Q: What surface does the binder cover on its target, the mitochondrial thiosulfate sulfurtransferase RDL2 from Saccharomycetaceae?

The target sequence is MFKHSTGILSRTVSARSPTLVLRTFTTKAPKIYTFDQVRNLVEHPNDKKLLVDVREPKEVKDYKMPTTINIPVNSAPGALGLPEKEFHKVFQFAKPPHDKELIFLCAKGVRAKTAEELARSYGYENTGIYPGSITEWLAKGGADVKPKK

The starting minibinder, 94 residues long, is GVNVDEWSEEELRKLMELIPPIVDKYKGYVFEDEFERNAFNRMKYLNGDYPMLLEETGGDEAKALAIIRRRMRIVFRQDPRMGEFFERLYRRAQ

A model of the two together, with the target as the first chain:
């Protein structure tokens, strides 16, 4: 039965890290952000944290929260899995580094939860969600909030 | 609705084999229906994910498919029509 003898047992002690794959199964919970915490981040930008608006571009056109990047979860659900060069080609900005905290928001918080779970599956283990999202932001006067530096 | 955990590994592997020719066939097509557009975008990302996961797992198909299953579970939970879409796709190819 020589057809079943494959050399798959090669001892490739590869530099590939199975740890990265295993880390995508962690159960770490995202940090939940309030309006005031997000307002503080917009007013005082923090290079360790990144606000990610996962709404579609048409929605962002009506109002863009300052300091956000836009990674639409419905049209680009696997964006954070793209190689850096492909991500940059598609989005025209740099793919977020894995050591940055990504804080997801959308219109009402529902898409943000999906985006956060997908991000963790792509190896982004430091995540947050702003559940109130754009709806709460605008209702509480967020449209007037700007970086203060 | 459709529970992706009830799919066998073989069924999931066959689904992954069906996706590349569909993505190629509809390359550049403009879907006017929002659900169809979203479903096609998910197929496009799965088309890229599976080969990359095979490489990252050292050719371990079972591990790669387990990660695919987790990602599909997330999406199906958000929109149950998505699970029905992928099931119909698989059944039509039989």
């Amino acid at each position: 039965m020589f057809k079943h003898s494959t050399g798959i047992l090669s001892r490739t002690v590869s530099a590939r890290s199975p740890t990265l794959v295993l880390r995508t199964f962690t159960t770490k919970a995202p940090k939940i952000y309030t309006f005031d915490q997000v307002r503080n981040l917009v007013e005082h930008p923090n290079d360790k944290k990144l606000l990610v608006d996962v709404r579609e571009p048409k929605e962002v056109k009506d109002y863009k929260m300052p300091t956000t990047i836009n990674i639409p979860v419905n049209s680009a659900p696997g964006a954070l899995g793209l190689p850096e060069k492909e991500f940059h080609k598609v989005f025209q900005f740099a793919k977020p580094p894995h050591d940055k905290e990504l804080i997801f928001l959308c219109a009402k918080g529902v898409r943000a939860k999906t985006a956060e779970e997908l991000a963790r599956s792509y190896g982004y283990e430091n995540t947050g969600i702003y559940p109130g999202s754009i709806t709460e932001w605008l209702a509480k006067g967020g449209a007037d909030v700007k970086p203060k530096k | 609705g459709v529970n992706v955990d009830e799919w066998s590994e073989e069924e999931l592997r066959k689904l992954m084999e069906l996706i590349p020719p569909i993505v190629d066939k509809y390359k550049g097509y403009v879907f006017e229906d929002e659900f169809e557009r979203n479903a096609f975008n998910r197929m496009k990302y799965l088309n890229g994910d599976y080969p990359m996961l095979l490489e990252e797992t050292g050719g371990d198909e079972a591990k790669a498919l387990a990660i695919i299953r987790r990602r599909m579970r997330i999406v199906f939970r958000q929109d149950p029509r998505m699970g029905e879409f992928f099931e119909r796709l698989y059944r039509r190819a039989q």

A: The site spans several short helical stretches and neighbouring loops, with both greasy and charged side chains. The starting design has no reliable placement there. All structures and outcomes here come from prediction rather than measurement, and real binding may differ.

Q: Does the mutant with binder substitutions G1->N and E56->Q bind more tightly than the start?

A: Yes, it is predicted to bind far more tightly, and becomes the best design so far. The binder now settles into a defined position, yet neither N1, in a loop, nor Q56, in helix 2, touches the target consistently. Contacts don't explain the gain, and neither substitution can be credited alone.

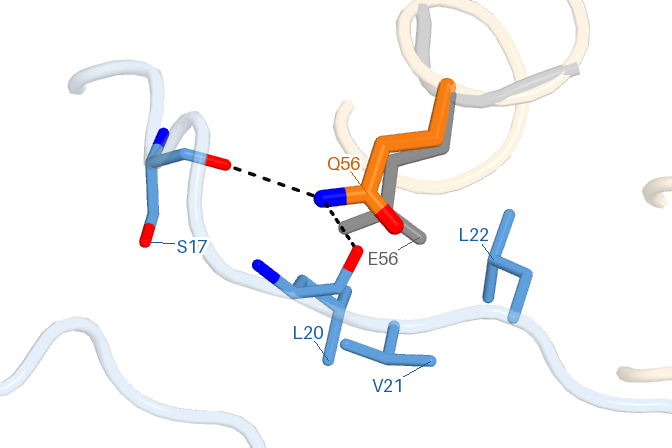
Binder E56->Q near target S17, L20, V21 and L22, with the old side chain gray, the new one orange and target residues blue. In every panel, a dashed line is a polar contact in that particular model; a bond that most other predictions lack is treated as absent in the text.

Q: Is the mutant with K27->N and D49->W going to bind worse?

A: Yes, far worse in the prediction, with no reliable placement. Binder loop residue K27 has no lasting contact, but D49, in helix 2, lies against target Y122 and hydrogen-bonds to it. A bulky tryptophan may spoil that pairing, though either substitution could be responsible.

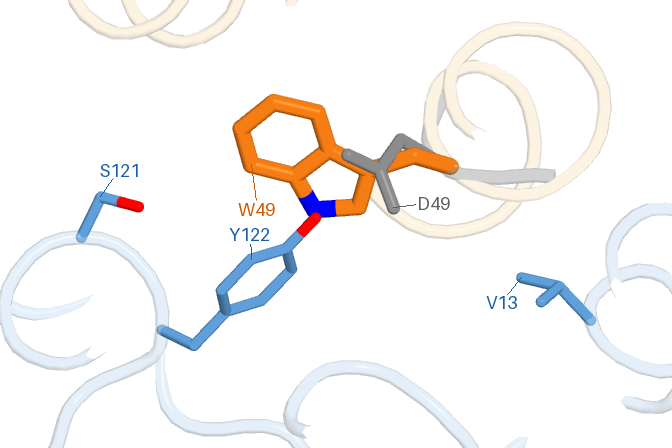
Binder D49->W, overlaid on the earlier pose, with target V13, S121 and Y122.

Q: Is the mutant with Y45->A and R71->A worse at binding than the best design so far?

A: Yes, it is predicted to be much worse, and its position becomes uncertain. Binder Y45 in helix 2 covers target A76, P77, G78 and L82. Binder R71 in helix 3 rests against target L118, S121 and Y122, hydrogen-bonding to the side chain and backbone of S121. Alanine is probably too short for these roles, but the two losses can't be separated.

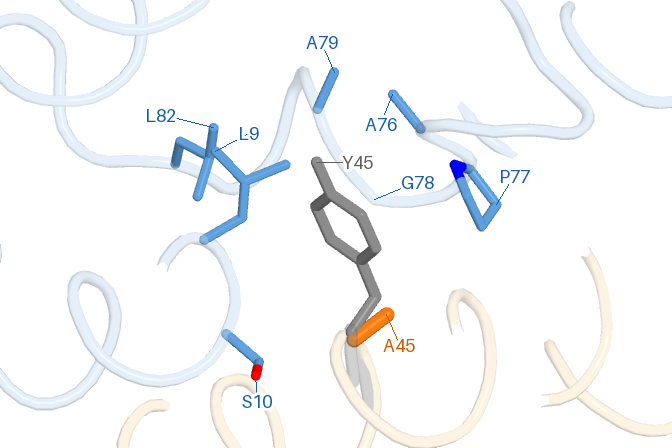
Binder Y45->A, overlaid on the earlier pose, with target A76, P77, G78 and L82.

Q: Could Y26->F with Y29->E weaken the interaction?

A: Yes, a large weakening is expected, and the model can't place this mutant. Neither binder tyrosine, Y26 in helix 1 or Y29 in a loop, touches the target steadily. They might support the binder's own fold, but the contacts give no answer.

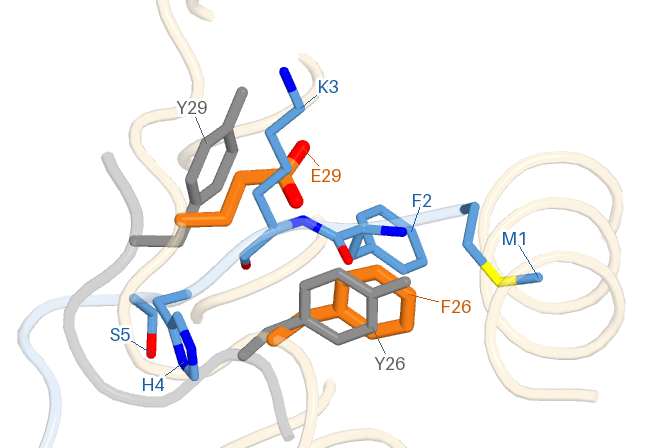
Binder Y26->F and Y29->E, overlaid on the earlier pose, with target residues M1 to S5.

Q: How does R70->I fare against the best design so far?

A: It is predicted to fare far worse, with no settled position. Binder R70 in helix 3 leans on target F25 and sits near the similarly charged R120. Isoleucine removes that possible repulsion, but perhaps lacks the reach or polar tip this spot needs.

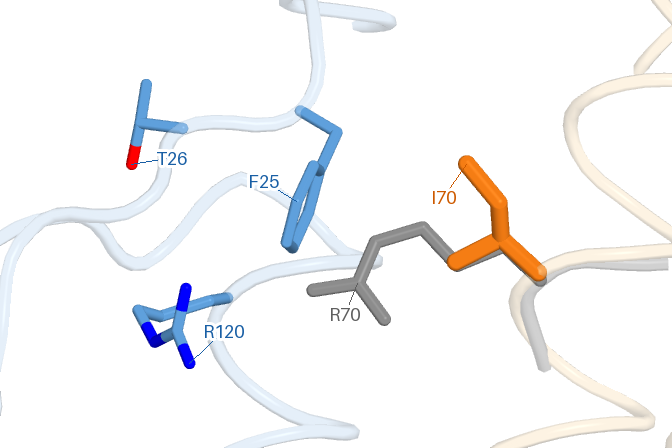
Binder R70->I, overlaid on the earlier pose, with target F25, T26 and R120.

Q: Is M52->Y harmful or helpful?

A: Very harmful, according to the prediction. Binder M52 in helix 2 touches target P83, whereas tyrosine finds no steady partner. The binder shifts, parting its Y45 from target L82 and its R70 from target F25. A rigid ring may fit less easily than a flexible chain.

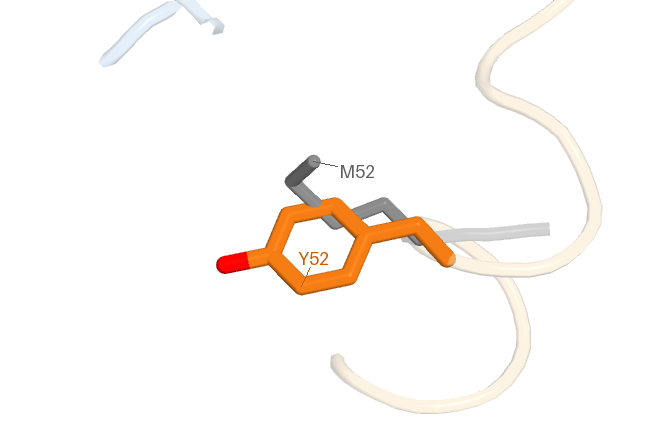
Binder M52->Y, with no target residue near enough to draw.

Q: Does the E55->L mutant bind more tightly?

A: No, predicted binding is far weaker, and the placement becomes unreliable. Binder E55 in helix 2 has no lasting target contact, so no broken interaction accounts for this.

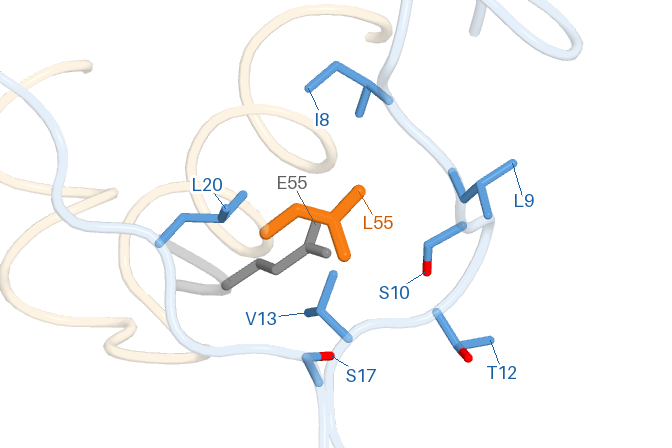
Binder E55->L with target residues including L9, V13, S17 and L20.

Q: Is E55->N going to bind worse?

A: Yes, it is expected to be far worse. The binder moves, and asparagine, like glutamate, makes no consistent contact. Keeping this position polar is not enough here, for reasons the contacts don't reveal.

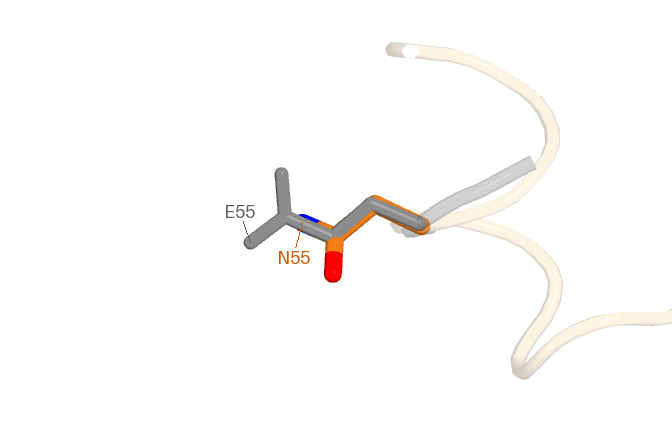
Binder E55->N, with no target residue within drawing range.

Q: Is G48->R worse at binding than the best design so far?

A: No, it is predicted to be far better, and is carried forward. Binder G48 in helix 2 has no side chain and no steady contact. Arginine forms a salt bridge with target E86 as the binder shifts. That charge pairing plausibly drives the gain, and replacing glycine may also steady the helix.

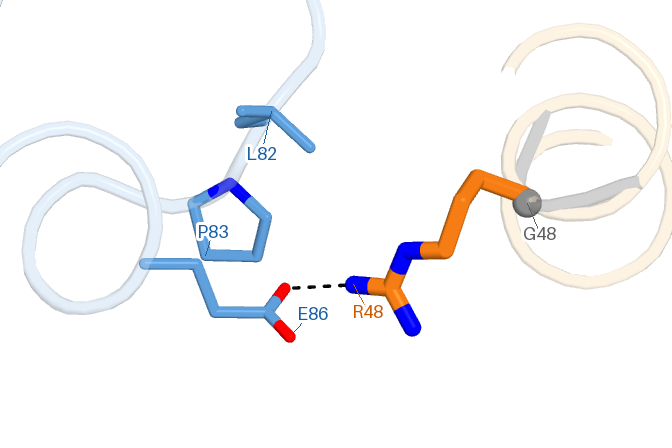
Binder G48->R with target L82, P83 and E86.

Q: Could M52->Q weaken the interaction?

A: Unlikely; predicted binding stays similar, so M52 remains. Methionine rests against target P83, while glutamine only grazes G81 and P83. The binder shifts and its Y45 picks up target A79, which may offset the looser contact.

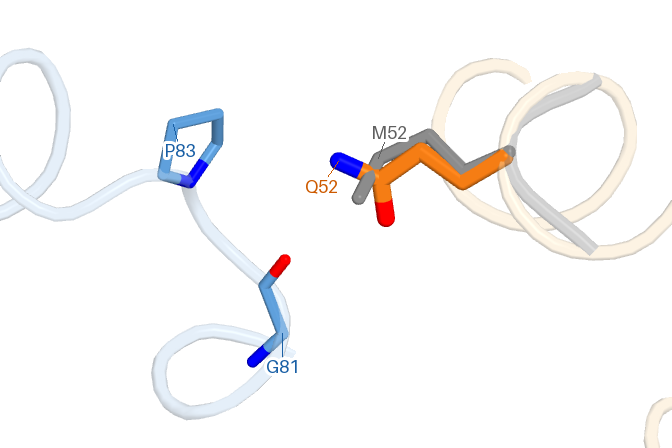
Binder M52->Q with target G81 and P83.

Q: How does R42->F fare?

A: It is predicted to fare better, and becomes the best design so far. Binder R42 in helix 2 touches target P77 and hydrogen-bonds to N74 and the V73 backbone. Phenylalanine keeps only the proline contact, a pairing that often suits aromatic rings. The binder also shifts: its E34 gains a salt bridge with target K58, though it nears the negative target E56, and its N38 replaces its N41 in nestling against target S75. The gain may come partly from this repositioning.

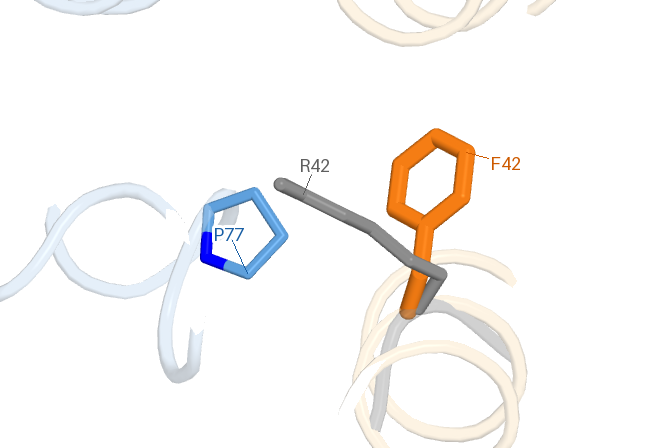
Binder R42->F with target P77.

Q: Is F42->M with Q56->R harmful or helpful?

A: Neither, in the prediction, so neither is kept. Methionine preserves the contact with target P77, suggesting that a ring isn't essential. Binder Q56 by now lies against target R16 and V21, and arginine loses both. The binder shifts, and its N38 leaves target N74. The substitutions could be masking each other's effects.

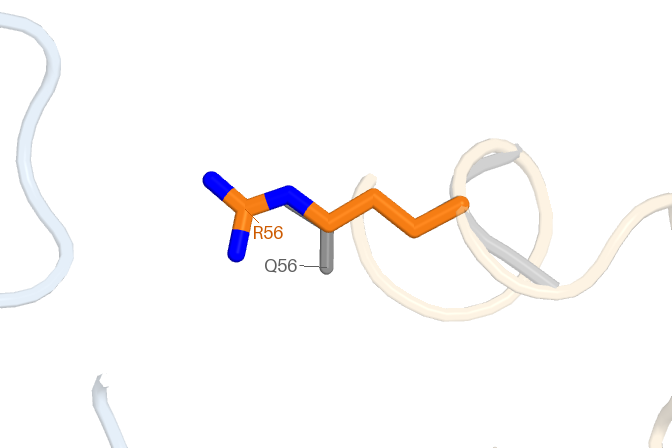
Binder Q56->R, with no target residue close enough to show.

Q: Does the R71->F mutant bind more tightly?

A: No, it is predicted to bind far more weakly, with no dependable placement. Binder R71 both lies along target L118, S121 and Y122 and hydrogen-bonds to S121. Phenylalanine offers bulk but cannot make those bonds. Here the position changes alone, which suggests that arginine's long chain and polar tip matter.

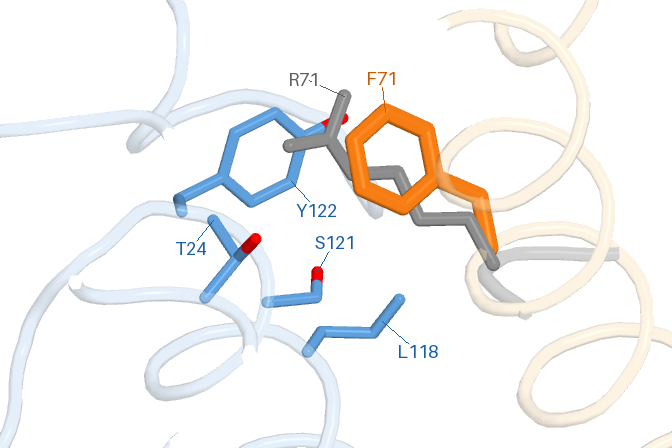
Binder R71->F, overlaid on the earlier pose, with target T24, L118, S121 and Y122.

Q: Is E55->L going to bind worse when made on the present design?

A: No, predicted binding is about equal, and E55 stays. Neither side chain touches the target steadily, although binder E34 loses its salt bridge with target K58. The same substitution was very damaging earlier, so perhaps the design with R48 and F42 better withstands peripheral changes.

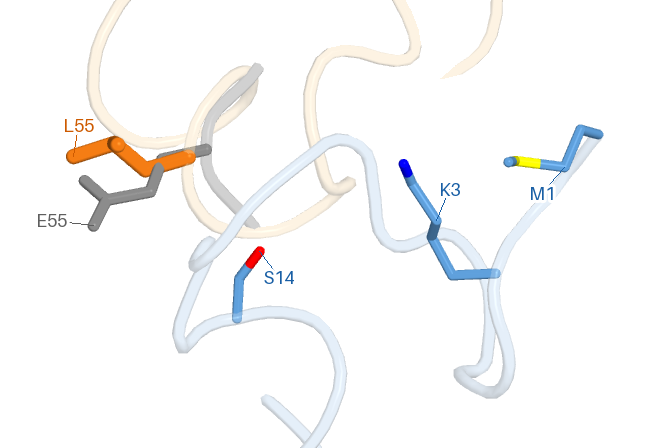
Binder E55->L with target M1, K3 and S14.

Q: Is Q56->Y worse at binding than the best design so far?

A: No, they are comparable in the prediction, and Q56 stays. Glutamine touches target R16 and V21, while tyrosine touches P18 and V21. The ring seems to trade one contact for another without net benefit.

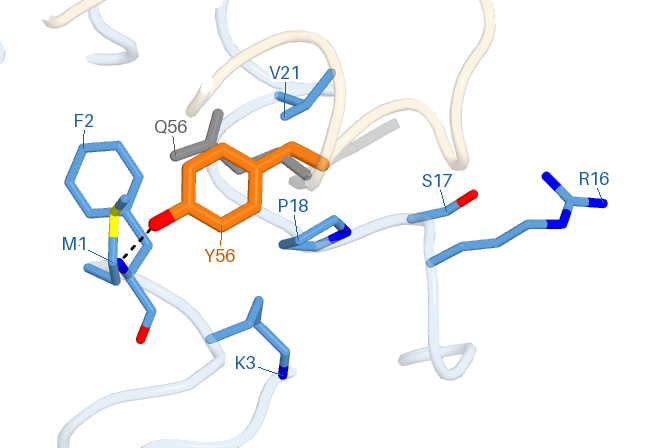
Binder Q56->Y with target residues including R16, P18 and V21.

Q: Could M52->R with R77->L weaken the interaction?

A: Unlikely; it is expected to stay similar, and the pair is not adopted. Binder M52 now just brushes target G81, whereas arginine reaches P83. In helix 3, leucine gives up the salt bridge from binder R77 to target E117. The binder shifts, and its Q56 leaves target V21. Gains and losses may cancel, so that salt bridge isn't shown to be worthless.

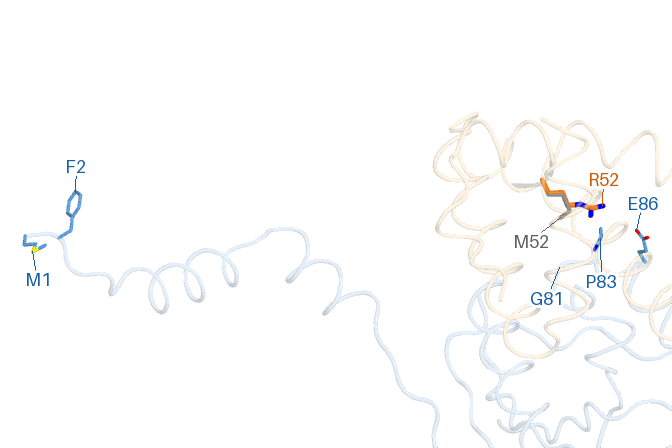
Binder M52->R with target residues including G81, P83 and E86.

Q: How does D49->N fare?

A: It is predicted to fare worse, so D49 stays. Aspartate touches and hydrogen-bonds to target Y122, while asparagine bonds to the backbone of target G81 instead. As the binder shifts, its R48 and M52 gain contact with target E86 and P83, but its E34 leaves target K58 and E56, and its N38 leaves target N74. Since the size hardly changes, the charged carboxylate is probably the better partner for the tyrosine hydroxyl.

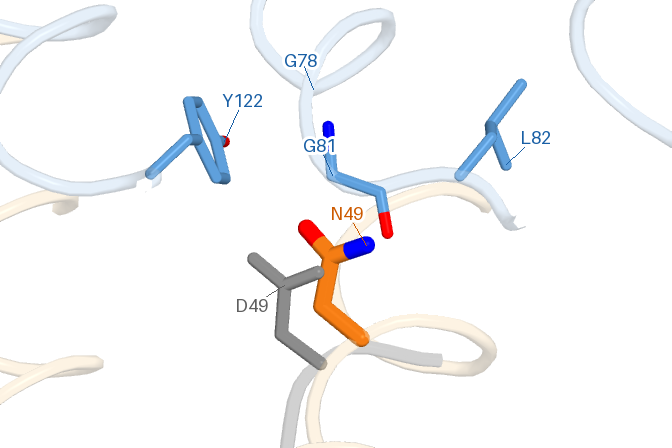
Binder D49->N with target G78, G81, L82 and Y122.

Q: Is N41->A harmful or helpful?

A: Neither, as modelled, and N41 remains. This binder residue in helix 2 hydrogen-bonds to the backbone of target S75, which alanine merely skims. The binder shifts, its N38 loses target S75, and its E34 moves away from the like charge of target E56. Either the hydrogen bond adds little or the eased repulsion compensates.

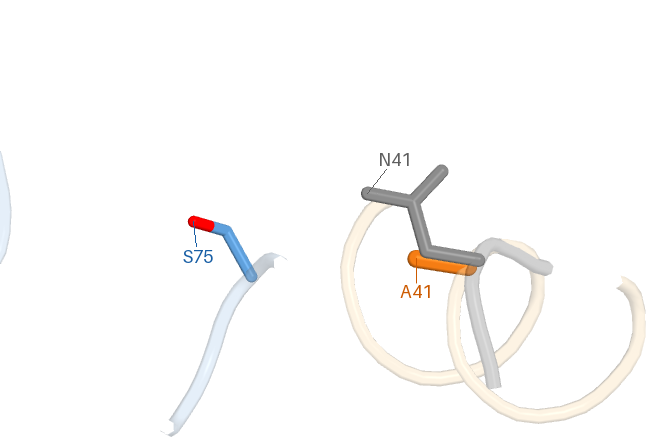
Binder N41->A with target S75.

Q: Which design is best overall?

A: The one carrying G1->N, R42->F, G48->R and E56->Q. It is predicted to bind far better than the start, with a confidently modelled interface.

Its sequence is NVNVDEWSEEELRKLMELIPPIVDKYKGYVFEDEFERNAFNFMKYLNRDYPMLLEQTGGDEAKALAIIRRRMRIVFRQDPRMGEFFERLYRRAQ

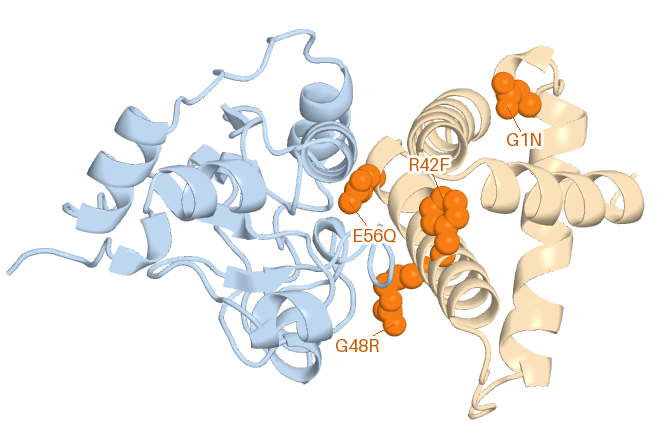
The final complex, with the target pale blue, the binder pale orange and side chains that differ from the start as orange spheres.

Q: What does this target want from a binder?

A: The predictions favor an interface carried by binder helices 2 and 3. On helix 2, they favor a nonpolar side chain at 42 against target P77, arginine at 48 for target E86, and aspartate at 49 for target Y122. Binder Y45 spreads over target A76 to A79 and L82, which suggests keeping a large ring there, although it is never changed alone.

On helix 3, they favor arginine at both 70 and 71. In the final model, R70 bonds to the backbone of target T24, and R71 bonds to target S121 while lying against L118 and Y122. Binder I74, V75 and Q78 cover the patch around target T114 and L118, but these positions are untested.

Binder positions 41, 52, 55 and 56 accept some variation in the later designs, with no predicted gain. The predictions argue against hydrophobic replacements for R70 or R71, neutralizing D49, and tyrosine at 52. They also discourage assuming that residues without target contacts are free to change, as the Y26 and Y29 pair and the early substitutions at 55 show.